User: What chemical problem does this site on a proline racemase family protein from Actinomycetes pose for a minibinder?

Expert: The site combines strands, whose backbones offer hydrogen bonds, with helices bearing nonpolar side chains and a scattering of acidic and basic groups. A binder has to cover the nonpolar surface while finding partners for the polar groups it buries. Every structure and binding effect discussed here is computed, not measured.

User: Here are the sequences.

Target: MRWATEDWHTAGEPFRIAEGVPTHGATVAERRVEAMTGEADAVRRFLCLEPRGHDDMYGGFVTPPDDDGADFGVLFWHKDGFSTACGHGTMALGAWAVRTGRVAAPDDGEAVVTIDV

Starting binder, 91 residues: RVRVVEEEEEVPAFYDARRGILIIITPDDYLILIHDGRDIRIIRRRNPRRIDIDENYSEEELERIARAYLRGRGRGRRVFARRRRIFEDDN

Structure prediction before any mutation:
């Protein structure tokens, strides 16, 4: 298997972003529950634990949003499993969305990145 | 096995975790990110001088820019970096 990630670092806080990881469920919340025992948990361990990661590694799997009220969803993770919140990870995802063009931020303008968790 | 496919980008940044604010400064613009619930408000401003950040921005200047947008002192300053990686599983 081959995984491409975007590794972000905000004030010493790492956050590893990956897309295309298989998850199952109609909502982000359902996908998080399924991921705890499904294919995504194996990918989390592969990307998070030594040698590819470390004890302080945090990351997120980008998923579809629950509906058109958000730009995308995310399954936050770390060495102990999946979680619903990651402050520095949320900031990294915002920056990632704009820098990669997933959400347009016009010159001298504003945008909103909305993320389901 | 880890391979770095693209070069890492490092830019000056100011991060205040308690207020949920991140400011990223590049040669062409600055982004101000404000975390509000499940939303991140992003305010983009073009750098008026369009100059090399290494030549013209000290850590003090980055802090001054941050304070102008935040109406107060932020905490900490760090390099903001990103890196694309490819992980391969040979099994």
């Amino acid at each position: 298997m081959r995984w491409a990630t975007e590794d972000w670092h905000t004030a010493g806080e790492p956050f590893r972003i990956a897309e295309g990881v298989p998850t199952h469920g109609a909502t982000v919340a359902e996908r998080r529950v399924e991921a705890m025992t499904g294919e995504a948990d194996a990918v989390r361990r592969f990307l998070c634990l030594e040698p590819r990661g470390h004890d302080d590694m945090y990351g997120g799997f980008v998923t579809p949003p629950d509906d058109d009220g958000a730009d995308f969803g995310v399954l936050f993770w770390h060495k102990d499993g999946f979680s619903t919140a990651c402050g520095h990870g949320t900031m990294a995802l915002g920056a990632w969305a704009v820098r990669t063009g997933r959400v347009a931020a016009p010159d001298d303008g504003e945008a909103v990145v909305t993320i389901d968790v | 096995r880890v391979r770095v496919v693209e070069e890492e980008e490092e830019v000056p940044a100011f991060y205040d975790a308690r207020r949920g604010i991140l400011i990223i400064i590049t040669p062409d613009d600055y982004l101000i990110l404000i975390h509000d619930g499940r939303d991140i408000r992003i305010i983009r401003r073009r750098n008026p001088r369009r100059i090399d950040i290494d030549e013209n921005y000290s850590e003090e200047e980055l802090e001054r820019i941050a304070r102008a947008y935040l109406r107060g002192r932020g905490r900490g300053r760090r390099v903001f970096a990103r890196r694309r990686r490819i992980f391969e599983d040979d099994n």

Each step mutates the incumbent, the best binder so far. What happens with I24M and L33K?

Expert: The pair is predicted to impair binding severely. Binder L33, on strand 3, rests against target G94 and A95, while I24, on strand 2, only grazes target A95 and R99. The mutant has no reliable pose, so its contacts are unknown. Putting a charge against that nonpolar helix surface is plausibly costly, though methionine may contribute too.

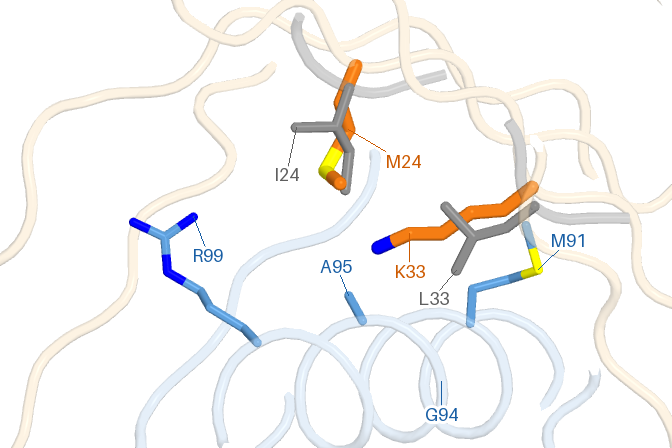
L33K and I24M near target M91, G94, A95 and R99, with old side chains gray, new ones orange and target residues blue. In every panel, a dashed line is a polar contact in that particular model; the text follows the consensus of the predictions, so the two can differ.

User: What about H35L, also on strand 3?

Expert: Predicted binding is essentially unchanged. Leucine lies against target T90 and M91 just as histidine does, suggesting that this spot needs some bulk but not the ring's polar atoms. The starting design remains the incumbent.

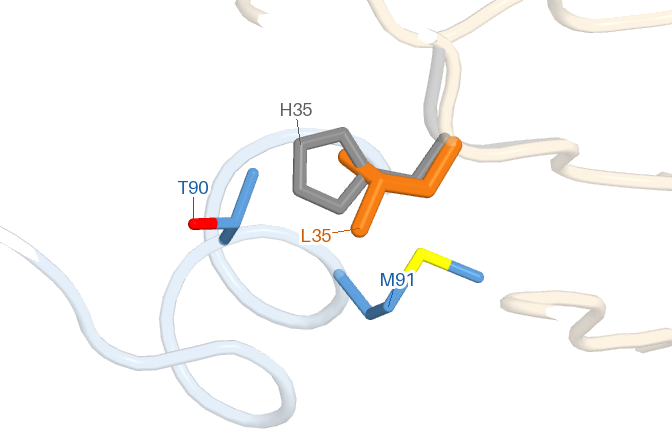
H35L beside target T90 and M91.

User: And Y15R with L31E?

Expert: Together they are predicted to impair binding. On binder strand 1, Y15 covers target T10, A11 and H88, whereas arginine forms a salt bridge with target E13. On strand 3, L31 leans on target R99, and glutamate pairs with its charge instead. Binder R44 also loses its bridge to target D107. Exposed ion pairs may be poor compensation for lost packing, but neither mutation is isolated. Both are dropped.

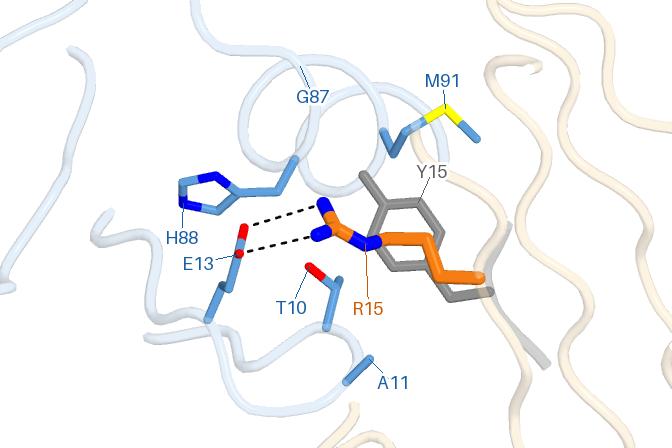
Y15R with target T10, A11, E13, G87, H88 and M91.

User: How does Y15Q do alongside D29T?

Expert: This step is predicted to impair binding greatly, and no trustworthy pose emerges. Glutamine removes the aromatic ring at binder position 15, and threonine removes the strand 3 charge that pairs with target R99. Both replacements of Y15 fare badly, which hints that the ring is useful, although each comes with a second mutation. The incumbent stands.

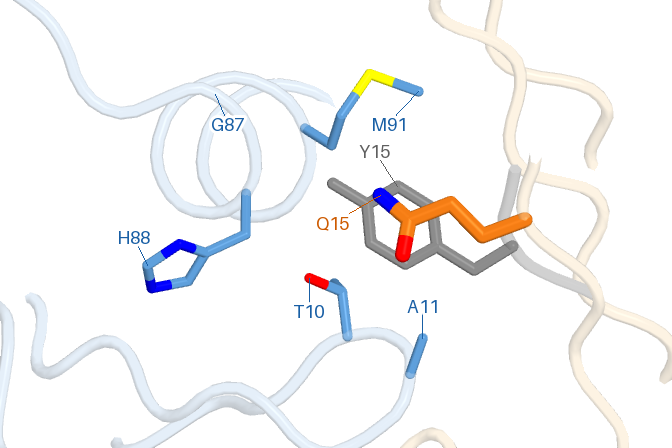
Y15Q among target T10, A11, G87, H88 and M91.

User: What does I86V do on strand 5?

Expert: It leaves predicted binding about where it is. Binder I86 touches target R2 and A4, and the shorter valine reaches only R2. The contact with A4 seems to count for little, and the mutation is not kept.

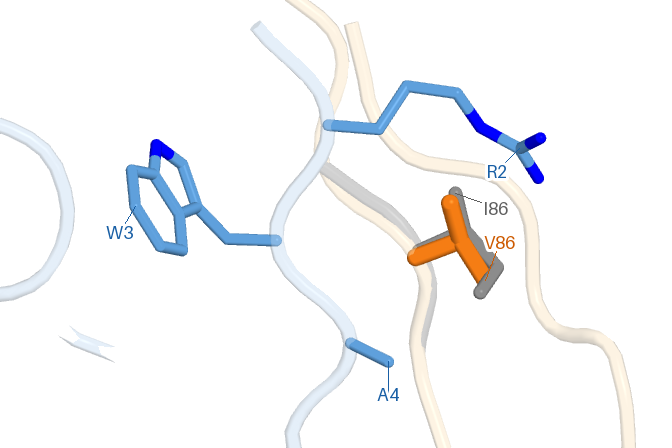
I86V next to target R2, W3 and A4.

User: And V79A, on the same strand?

Expert: No appreciable change is predicted. Binder V79 just brushes target H9 and A11, while alanine makes a backbone hydrogen bond with A11. That bond needs no particular side chain and brings no evident net gain, so valine stays.

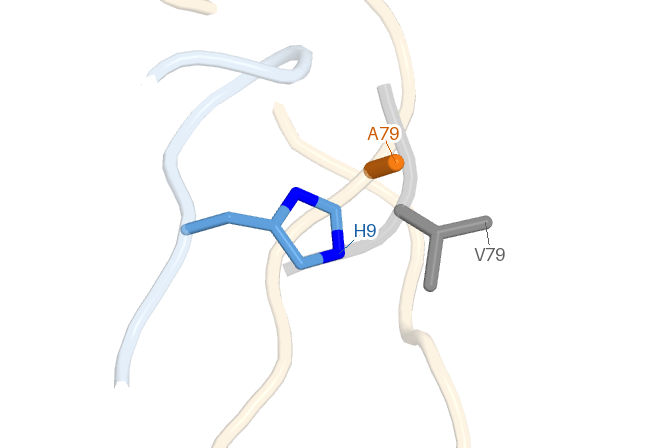
V79A near target H9.

User: What about I43K on strand 4?

Expert: The effect on binding is predicted to be neutral. Lysine lies against target E110 as isoleucine does, without forming a salt bridge, and binder R41 loses its own bridge to E110. Placing opposite charges nearby does not guarantee a useful pair. The incumbent is unchanged.

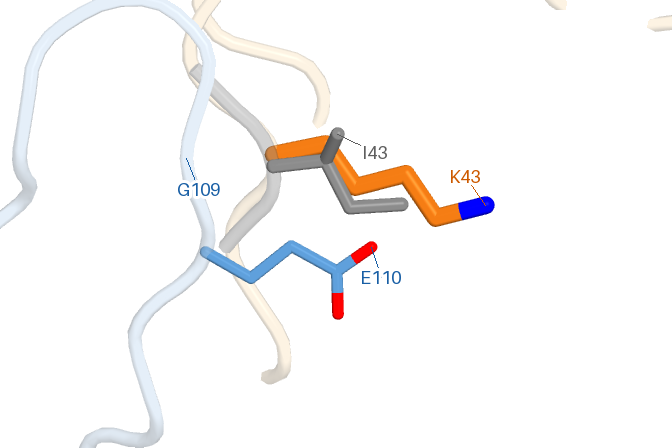
I43K beside target G109 and E110.

User: How does its neighbor respond to I42V?

Expert: Predicted binding hardly moves. Binder I42 contacts target V98 and V113 and bonds to the backbone of target A111. Valine gives up V113 but retains the rest, so a slightly smaller branched side chain appears sufficient. It is not carried forward.

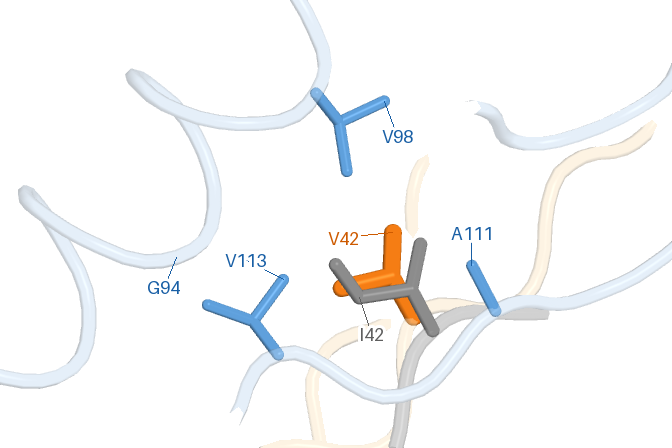
I42V with target G94, V98, A111 and V113.

User: And I43L?

Expert: This is predicted to neither improve nor impair binding. Leucine also rests on target E110. With isoleucine, lysine and leucine performing alike, binder position 43 looks permissive, perhaps because any of their aliphatic stems can make this contact. The starting design is still the incumbent.

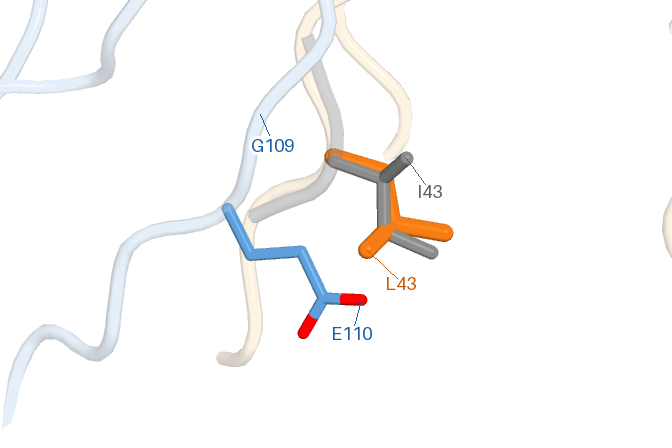
I43L beside target G109 and E110.

User: What happens with V2G and E88V?

Expert: They are predicted to improve binding greatly, and this design becomes the incumbent. Binder V2, in a loop, skims target R52, and glycine makes no lasting contact. On strand 5, binder E88 lies against target R2, but valine bonds to the backbone of target W3 and nestles against target F46, L47 and R52.

In the starting design that place belongs to binder F87, so strand 5 has slipped by one residue along the target strand. Binder R3 now also touches target R52. Valine suits both a strand and a largely nonpolar pocket, which could favor the new alignment, though its share cannot be separated from that of V2G.

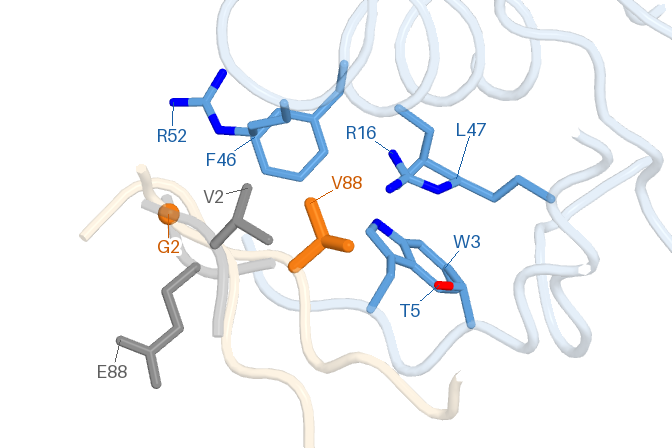
E88V and V2G with target W3, T5, R16, F46, L47 and R52, the old binder laid onto the new pose.

User: From there, what do F80Y and V88S do?

Expert: The combination is predicted to impair binding sharply. Binder S88 only brushes target M1, R2 and F46, losing valine's pocket and its bond to target W3. Binder F80 bonds to the backbone of target A11, whereas tyrosine pairs with target H9, displacing binder R82. Small, polar serine probably anchors the strand poorly, although tyrosine may also disturb the alignment. Neither is kept.

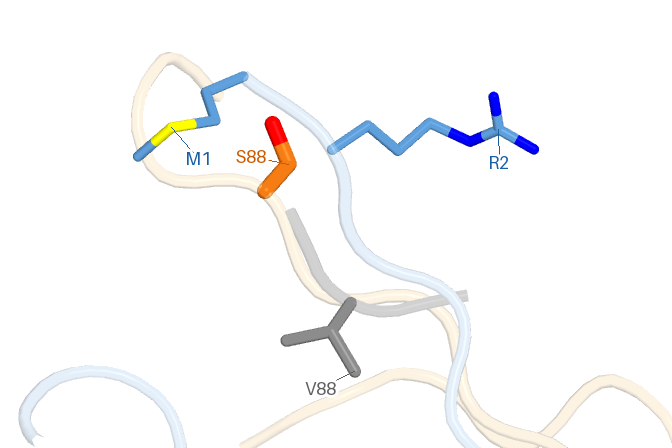
V88S near target M1 and R2, the old binder laid onto the new pose.

User: What about R83E?

Expert: On its own, it is predicted to impair binding heavily. Binder R83, on strand 5, lies against target W8 and R99 and forms a salt bridge with target E6, despite sharing R99's charge. Glutamate keeps the packing and bridges to R99, but now faces the like charge of E6. Binder R3 also leaves target R52. Pairing with E6 apparently matters more than relieving repulsion from R99, and arginine stays.

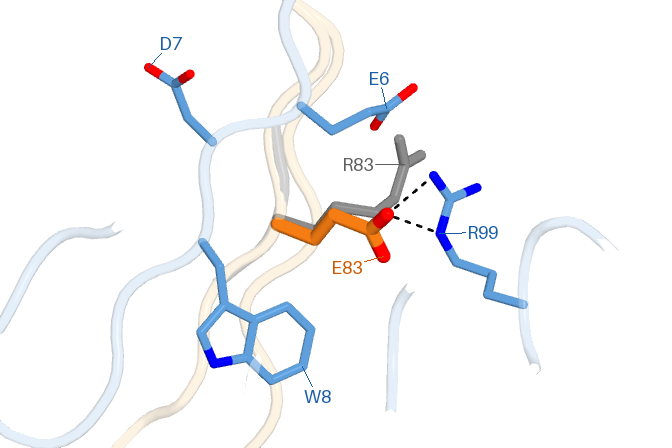
R83E with target E6, D7, W8 and R99.

User: And L33N with R38Y?

Expert: A large loss of binding is predicted, with no dependable pose. Asparagine puts a polar amide where binder L33 meets target G94 and A95. Tyrosine replaces loop residue R38, which bridges to target D116, touches T114 and hydrogen-bonds to the backbones of target G69 and I115. Either could be responsible, though the result agrees with L33K in suggesting a nonpolar preference at position 33. Both are discarded.

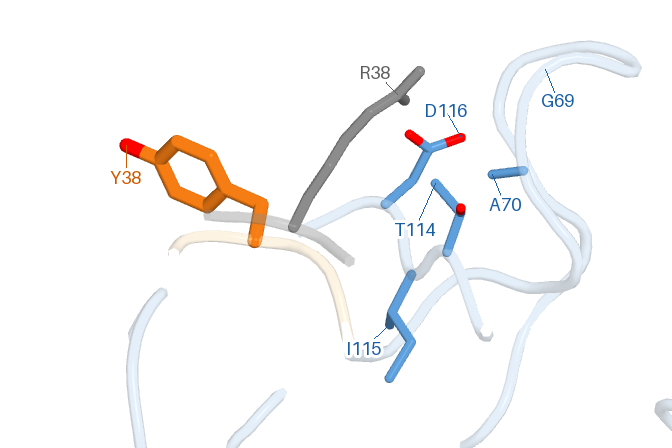
R38Y among target G69, A70, T114, I115 and D116.

User: How do R46E and F80W fare?

Expert: These are predicted to impair binding markedly. Binder R46, on strand 4, forms a salt bridge with target D107. Glutamate keeps the backbone bond to target D108 but sets a negative charge beside both aspartates. Tryptophan loses F80's backbone bond to target A11 and only grazes target W8, H9 and T10. Binder R83 again pairs with target D7, as in the starting alignment. Repulsion and a slipped strand are both plausible causes, and the incumbent holds.

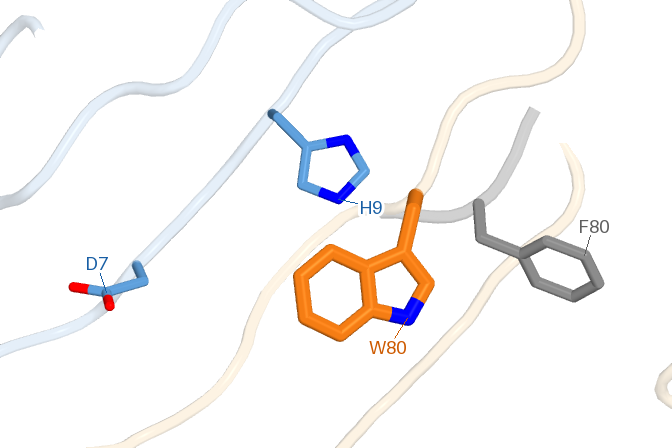
F80W near target D7 and H9, the old binder laid onto the new pose.

User: What about I21L and R45W?

Expert: They are predicted to impair binding drastically, leaving no credible pose. In the incumbent, binder I21 on strand 2 has only slight contact with target M91, as does R45 on strand 4 with target D108. Such light contacts do not explain the result. Losing a positive charge near an acidic loop or disturbing the binder's fold might, and neither mutation is retained.

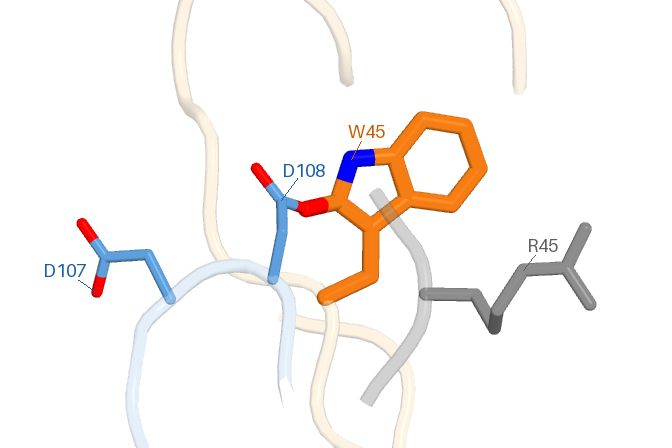
R45W near target D107 and D108.

User: And A81V?

Expert: This mutation is predicted to improve binding, and it is kept. Binder A81, on strand 5, scarcely reaches target H9 and T10, while valine packs against target W8. Its extra methyl groups probably cover more of the tryptophan, and its branched shape suits a strand.

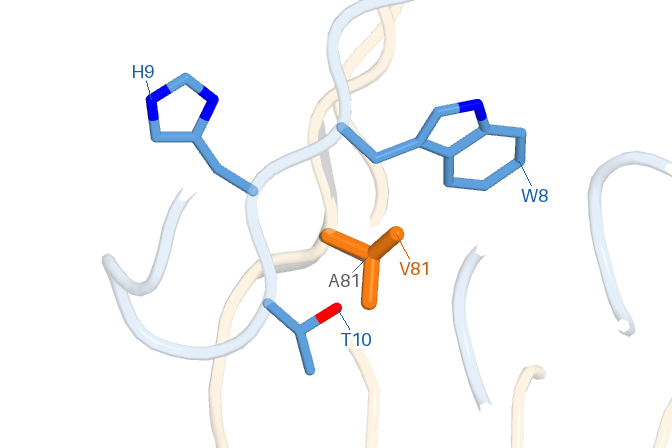
A81V beside target W8, H9 and T10.

User: Which design is best overall?

Expert: The one carrying V2G, A81V and E88V. It is predicted to bind far better than the start, and its interface is modelled with confidence.

Final binder: RGRVVEEEEEVPAFYDARRGILIIITPDDYLILIHDGRDIRIIRRRNPRRIDIDENYSEEELERIARAYLRGRGRGRRVFVRRRRIFVDDN

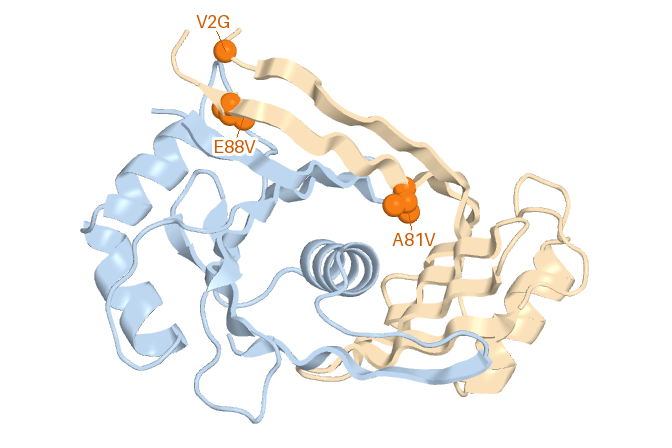
The whole final complex, with the target pale blue, the binder pale orange and side chains that differ from the start as orange spheres.

User: So what does this target want from a binder?

Expert: The predictions favor backbone pairing along two target segments, with binder strand 5 running beside target M1 to A11, and strand 4 and its preceding loop beside target D108 to I115. On strand 5 they favor branched nonpolar side chains, with V88 against target F46, L47 and R52 and V81 against target W8. They also favor arginine at binder position 83, beside target E6.

Across the helices, binder L33 covers target G94 and A95, position 35 accepts histidine or leucine, and position 42 accepts isoleucine or valine. Position 43 is tolerant. Less certainly, because the evidence comes from paired mutations, the predictions favor keeping binder Y15 and the arginines at 38, 45 and 46 near the target's acidic groups.

The clearest thing to avoid is glutamate at binder position 83. Polar side chains at 33 or 88, larger aromatics at 80 and an acid at 46 are also suspect, as is trading nonpolar packing for a new salt bridge.